Nanobody variants against an Aeropyrum DUF424 domain-containing protein

Target sequence: MAMFYIRRVETPEGLVMVLVTDEDVMERAVYDEERGVRIIVSRSFYGGSLGTEADAIKTIEKADIIVLTGEKSVSIGVRMGLVNPDSVLEVKGIKQVQVFKFSY

Starting nanobody sequence: QLQLVESGGGLVQPGGSLRLSCEASGFISGIILTGWYRQAPGKQRELVAFILNNGTTRYADSVKGRFTISRDNAKNTVYLQMNSLRPEDTAIYYCATLVRDYFGAEPVPYYWGKGTPVTVSS

The predicted pose of the binder on its target:
């Protein structure tokens, strides 16, 4: 059974942000110098409680802002119909997508 | 990088009006929300109002009916129209944006302006 780091944060505006991160990408950092982009998976920002896919789905359903990091986490968002696969950033094998439920 | 510049603060009598401006420059395509916050001496910074990229607005209870937040996308500027001002509205007013950003360590960072002072007194 795959486990995920799950973190919930309330913004100063009262919005709910949820981060779901694969175990095997925690504390990794990858850079694409040509695009000027990076994915830095710091425990201080992405760390949280470990949970199952079912826990992640439940938490995602309540969020306004969702950050999904890693193949398995992004796959959850895709299966929930929240993520366009073409919008996923990938840097050196690590995937990430940010979902804003209030964006057009 | 994203920079925010507030303007429009000043000294005004109770019952008066001011319009604050928050002009954004740099990586503006990543902006998700813009908010106005204020901090009076000796107090914590508090939310005043915010506007989401879909146009939704929200206000703190203390300013509802008196303040209006709006956005002019052509000028990359968010305004705070402050009417019926009271002495307790005296504070330094800051704008901030929440940003979708892949260039730094955080994927969804806040960027803050330097603030514009507002004084409401006789």
């Amino acid at each position: 059974m795959a486990m995920f780091y799950i973190r919930r944060v309330e913004t100063p505006e009262g919005l709910v942000m949820v981060l779901v991160t694969d175990e095997d990408v925690m504390e990794r950092a990858v850079y694409d110098e040509e695009r000027g982009v990076r994915i830095i998976v710091s425990r201080s920002f992405y760390g949280g409680s470990l949970g199952t896919e079912a826990d992640a789905i439940k938490t995602i359903e309540k969020a306004d802002i969702i950050v999904l990091t890693g193949e398995k986490s992004v796959s959850i968002g895709v299966r929930m119909g929240l993520v366009n696969p073409d919008s996923v950033l990938e840097v050196k094998g690590i995937k990430q997508v940010q979902v804003f439920k209030f964006s057009y | 990088q994203l920079q925010l510049v507030e303007s429009g603060g000043g000294l005004v009598q109770p019952g008066g009006s001011l319009r604050l401006s928050c002009e954004a420059s740099g990586f503006i395509s990543g902006i998700i929300l813009t908010g106005w916050y204020r901090q009076a001496p000796g107090k914590q910074r508090e939310l005043v109002a915010f506007i989401l990229n879909n146009g939704t607005t929200r206000y703190a209870d203390s300013v509802k009916g008196r303040f209006t937040i709006s956005r002019d996308n052509a000028k990359n500027t968010v305004y705070l129209q402050m009417n019926s001002l009271r002495p307790e509205d005296t504070a330094i007013y800051y704008c901030a944006t929440l940003v979708r950003d892949y260039f730094g360590a955080e994927p969804v960072p806040y960027y803050w302006g330097k603030g514009t002072p507002v004084t409401v007194s006789s």

Numbering is sequential along each chain. The binder's CDR3 lies across target strand residues, including Val37, Gln98 and Phe100, and helical Phe45 and Tyr46. CDR1 and CDR2 meet target Phe102, while loop and framework side chains surround target Glu13. All structures and binding outcomes here are computed, and none is measured.

Each variant alters the working design, the best binder so far, and is compared with it.

Should I worry that p.Phe103Trp with p.Tyr110His might wreck binding?

Prediction: No, binding should improve, and both CDR3 changes are kept. Binder Trp103 retains the contact with target Val37 and backbone hydrogen bond to Arg38. Binder His110, like tyrosine, touches target Pro12 and hydrogen-bonds to Glu13, against which binder Tyr37 now also rests. This pairing cannot assign credit.

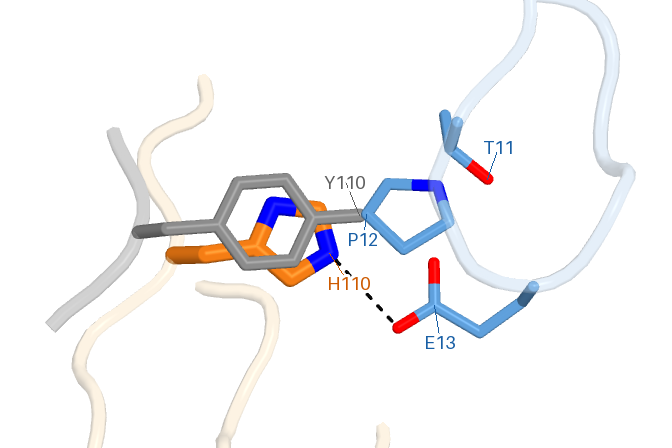
The p.Tyr110His change, old side chain gray and new orange, with target Thr11, Pro12 and Glu13 in blue. The close-ups each come from a single predicted structure, whose polar contacts are dashed; the description keeps to bonds found in a majority of the models.

Might p.Ile32Trp with p.Val108Asn bind more poorly?

Prediction: Yes, far poorer binding is expected, with no reliable pose. Binder Ile32 and Val108 both contact target Phe100 in the working design; this greasy surface may reject tryptophan's bulk, asparagine's polarity or both.

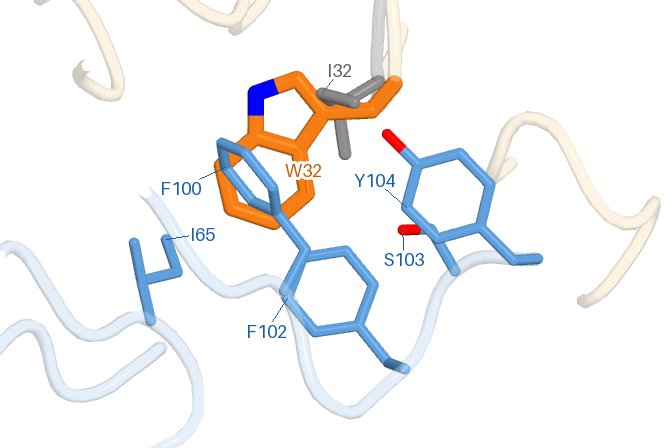
The p.Ile32Trp change on the earlier pose, with target Phe100 and Phe102.

What does p.Ile32Val do to target engagement?

Prediction: Probably little, so isoleucine stays. Valine in CDR1 still reaches target Phe100 and Phe102, suggesting that the extra carbon is dispensable.

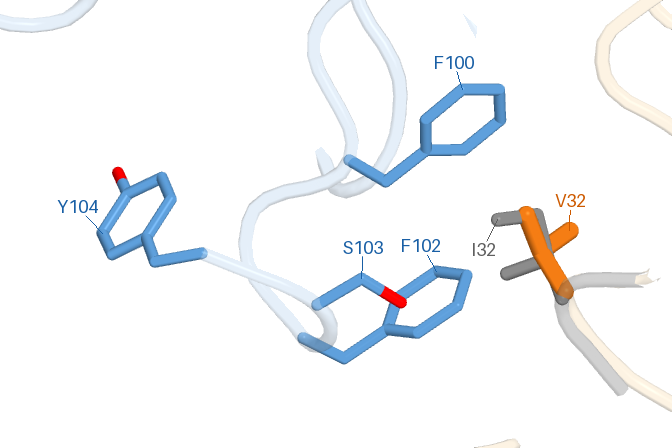
The p.Ile32Val change with target Phe100 and Phe102.

Is p.Leu98Met a threat to binding?

Prediction: No, it should enhance binding, and it is kept. Leucine in CDR3 only grazes target Ile65, whereas methionine settles against Ile65 and Thr11. Its longer, flexible side chain probably fills spare space.

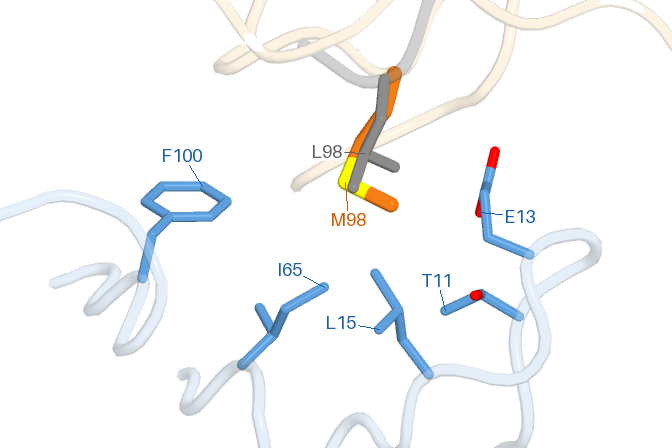
The p.Leu98Met change with target Thr11 and Ile65.

Might p.Phe50Tyr weaken binding?

Prediction: Yes, a large loss is expected, and the binder cannot be placed confidently. Binder Phe50 lies against target Glu13, where an added hydroxyl may not fit.

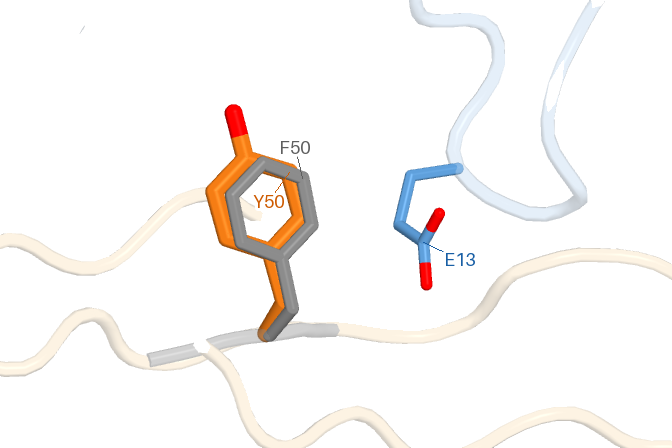
The p.Phe50Tyr change on the earlier pose, with target Glu13.

How does p.Leu52Phe with p.Asn54Ser affect engagement?

Prediction: Probably much weaker engagement. In CDR2, Leu52 leans on target Phe102 and Asn54 brushes it, but neither replacement holds a steady contact. The binder shifts, and its Tyr37 and Tyr102 lose packing. Neither change can be blamed alone.

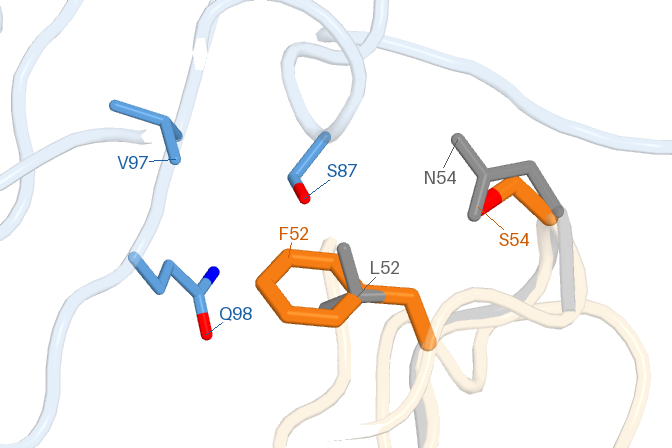
The p.Leu52Phe and p.Asn54Ser changes, old binder overlaid on the new pose, with target Ser87, Val97 and Gln98.

Should I worry about p.Asn54Tyr?

Prediction: No, it seems to leave binding alone, and asparagine stays. A glancing contact with target Phe102 gives way to packing against Tyr104, and binder Pro107 gains contacts with target Gln98, without evident benefit.

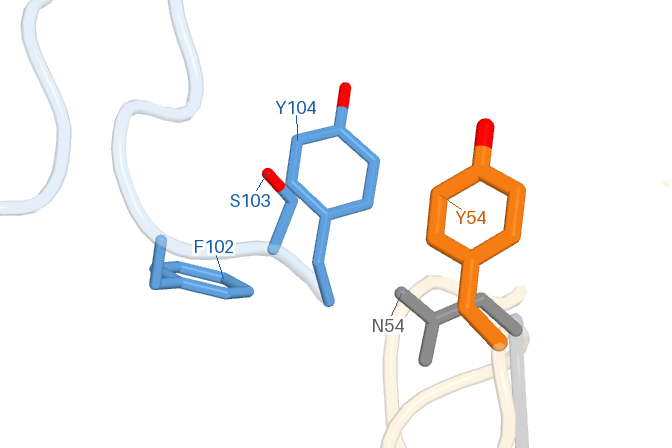
The p.Asn54Tyr change with target Phe102 and Tyr104.

Might the p.His110Tyr variant bind more poorly?

Prediction: Yes, far poorer binding is expected. Both rings touch target Pro12 and hydrogen-bond to Glu13. However, binder Tyr37 loses target Pro12, and binder Tyr102 loses target Val37 and Gln98, though binder Pro107 gains packing against the latter. The smaller histidine may let the wider interface seat better.

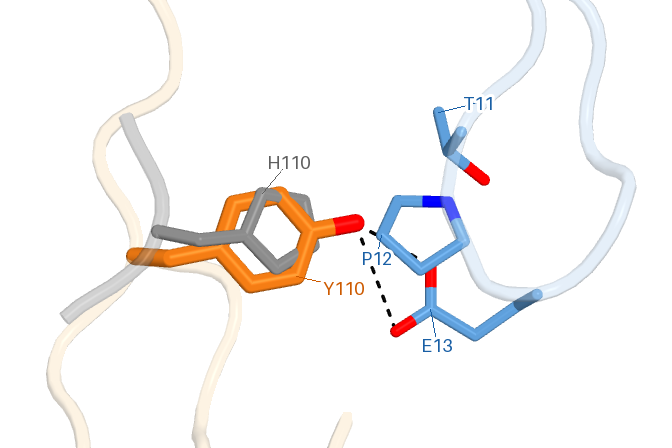
The p.His110Tyr change with target Pro12 and Glu13.

What follows from p.Ala105Trp with p.His110Val?

Prediction: Probably much weaker engagement, with no dependable pose. Binder Ala105 only skims target Ile40, yet tryptophan may be too large there, and valine cannot reproduce histidine's hydrogen bond to target Glu13. Either could be responsible.

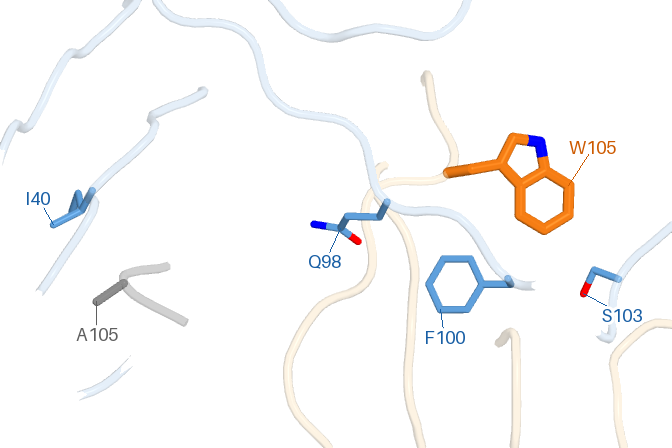
The p.Ala105Trp change on the earlier pose, with target Ile40 and Gln98.

Could p.Leu52Phe with p.Val108Ile wreck binding?

Prediction: No, binding should strengthen, and both join the working design. Binder Phe52 keeps target Phe102 and adds Tyr104, while binder Ile108, like valine, meets target Met17, Gln98 and Phe100. Larger nonpolar side chains may fill these patches better, though their separate contributions are unknown.

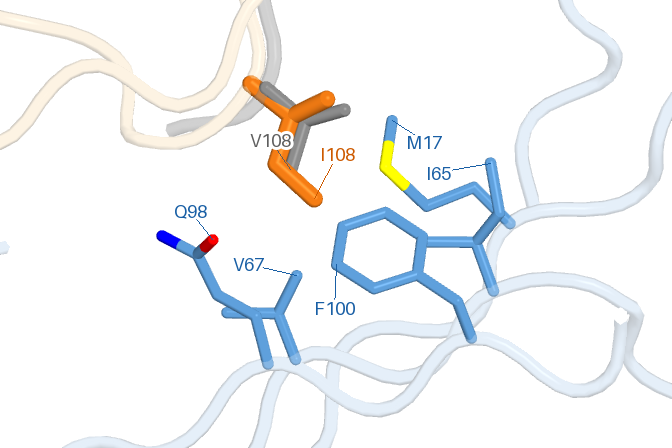
The p.Val108Ile change with target Met17, Gln98 and Phe100.

Is poorer binding expected from p.Met98Asp with p.Glu106Asn?

Prediction: Yes, it should be far poorer, and no convincing pose emerges. Binder Met98 contacts target Thr11 and Ile65, and binder Glu106 contacts target Phe45. Burying aspartate's charge may be costly, but the shorter asparagine could also matter.

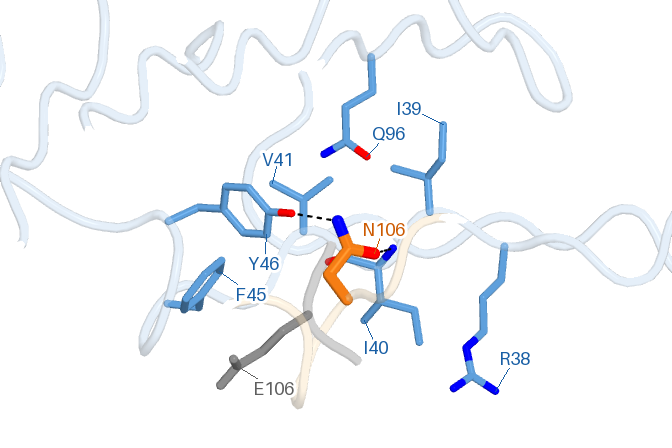
The p.Glu106Asn change with target Phe45 and Tyr46.

What does p.Leu33Val with p.His110Asn mean for engagement?

Prediction: Probably a large loss, with the binder's placement uncertain. Both original side chains touch target Glu13, and histidine hydrogen-bonds to it. Shorter replacements may leave it poorly enclosed.

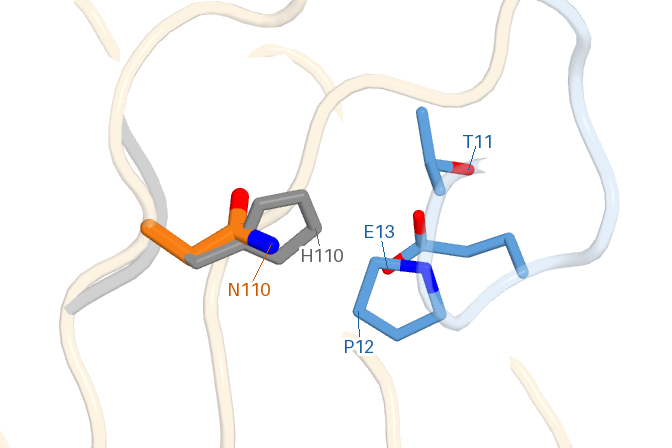
The p.His110Asn change on the earlier pose, with target Pro12 and Glu13.

Is p.Asn54Tyr a concern in the current working design?

Prediction: Yes, binding is predicted to worsen. Binder Asn54 now rests against target Tyr104; tyrosine loses that contact, as does binder Phe52. This previously neutral change may now crowd the neighboring phenylalanine.

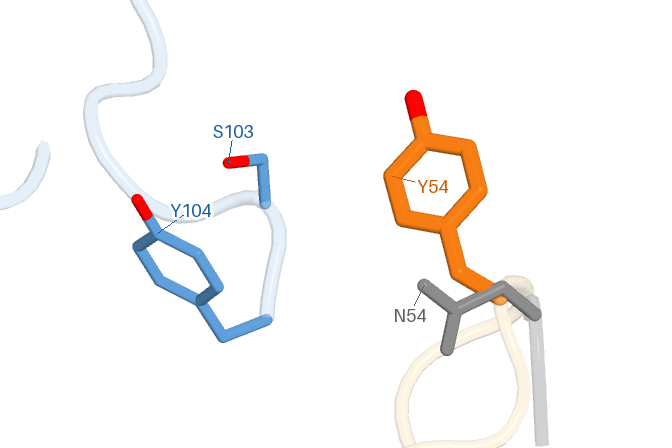
The p.Asn54Tyr change with target Ser103 and Tyr104.

Might p.Phe52Leu with p.His110Tyr bind more poorly?

Prediction: Yes, much poorer binding is expected. Binder positions 32, 52 and 54 lose target Tyr104, although Asn54 gains a hydrogen bond to target Phe102's backbone. Binder Tyr110 keeps histidine's contacts, but binder Tyr37 again loses target Pro12. Given its earlier effect, Tyr110 might suffice to explain this.

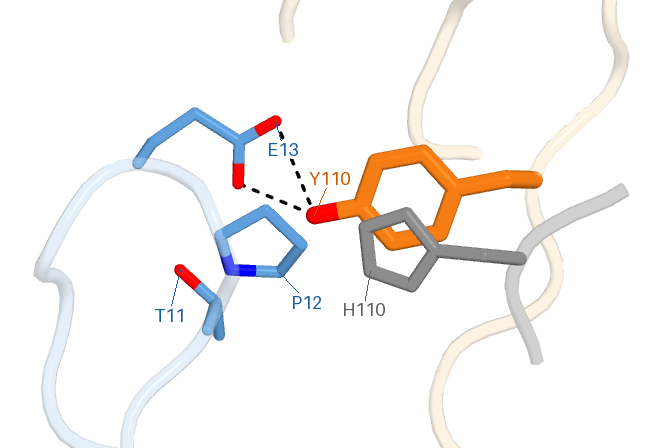
The p.His110Tyr change with target Pro12 and Glu13.

What is the consequence of p.Asn54Gln with p.Pro107Gln?

Prediction: Probably much weaker engagement. Binder Gln54 still meets target Tyr104, but the pose moves. Binder Pro107 nestles against target Phe45, Tyr46 and Val67, with a backbone hydrogen bond to Gln98; its replacement merely brushes Phe45. Proline's compact, rigid ring probably suits this hydrophobic patch, though the changes are not separated.

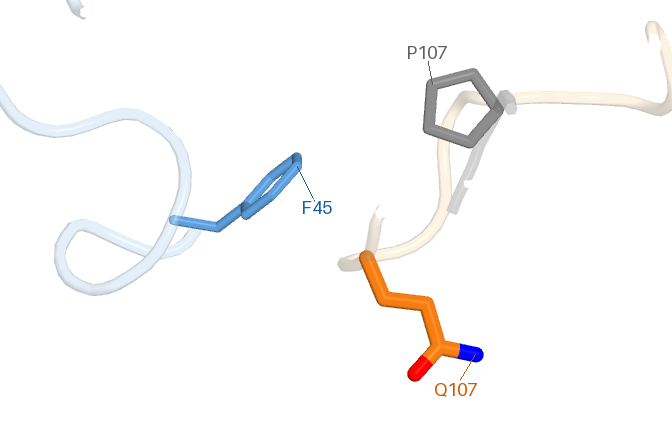
The p.Pro107Gln change, old binder overlaid on the new pose, with target Phe45.

Should I worry that p.Thr56Ile might harm binding?

Prediction: Yes, binding is predicted to decline. Neither side chain at this CDR2 position steadily touches the target, yet binder Phe52 and Arg100 lose their contacts with target Tyr104. The effect appears indirect, its cause unclear.

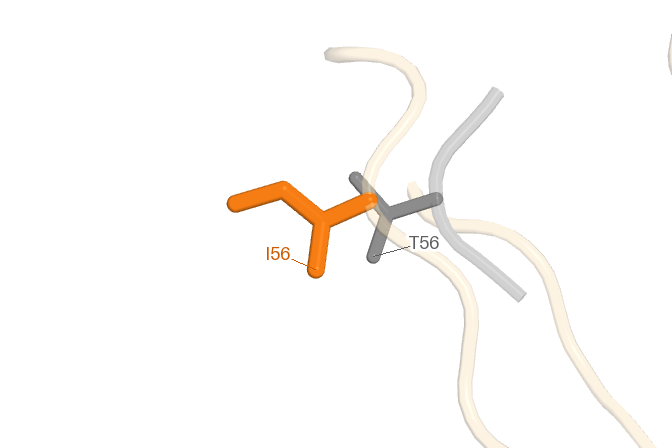
The p.Thr56Ile change, with no target residue near enough to draw.

Might p.Leu33Ile with p.Tyr102Ile weaken binding?

Prediction: Yes, a large drop is expected. Binder position 33 trades target Glu13 for a faint touch on Ile65. Binder Ile102 loses tyrosine's packing against target Val37, Leu89 and Gln98 and its backbone pairing with Arg38. The binder shifts and sheds packing against target Tyr104. Either change could unseat it.

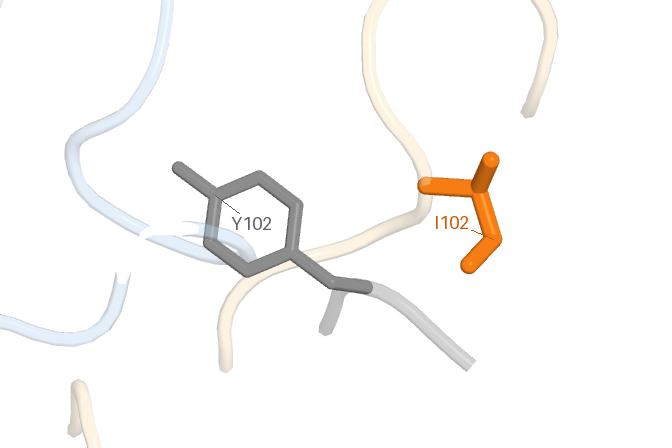
The p.Tyr102Ile change, old binder overlaid on the new pose, with no target residue near enough to draw.

How does p.Leu33Phe affect engagement?

Prediction: Probably much weaker engagement. Phenylalanine keeps leucine's contact with target Glu13 and adds Leu15, so the contacts do not explain the loss. The ring may be too bulky.

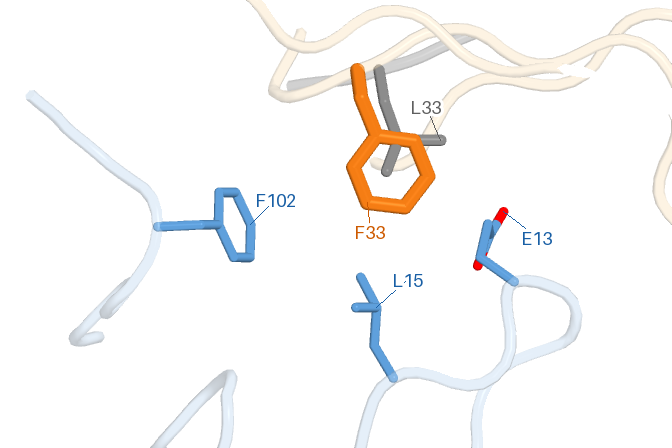
The p.Leu33Phe change with target Glu13 and Leu15.

The best design overall carries p.Leu52Phe, p.Leu98Met, p.Phe103Trp, p.Val108Ile and p.Tyr110His. It is predicted to bind far better than the starting nanobody, with a confidently modelled interface.

Final sequence: QLQLVESGGGLVQPGGSLRLSCEASGFISGIILTGWYRQAPGKQRELVAFIFNNGTTRYADSVKGRFTISRDNAKNTVYLQMNSLRPEDTAIYYCATMVRDYWGAEPIPHYWGKGTPVTVSS

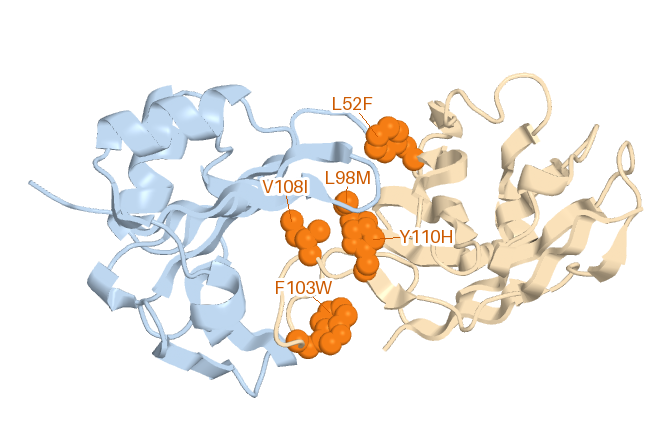
The final complex, target pale blue and binder pale orange, with side chains that differ from the start as orange spheres.

The predictions favor a binder that surrounds target Glu13 with Leu33, Tyr37, Leu47, Phe50 and His110, with histidine clearly preferred to tyrosine at 110. In CDR3, they favor flexible Met98 against target Thr11 and Ile65. Paired changes lend less direct support to binder Pro107 at target Phe45 and Tyr46, aliphatic Ile108 at target Met17 and Phe100, aromatic Tyr102 and Trp103 with backbone bonds to target Arg38, and Phe52 at target Phe102 and Tyr104. Binder position 32 accepts isoleucine or valine.

They disfavor Phe33, Tyr50 and Ile56 in the binder, and Tyr54 once Phe52 and Ile108 are present. Polar replacements at binder positions 98, 107 and 108 also look best avoided, although each appears only alongside another change.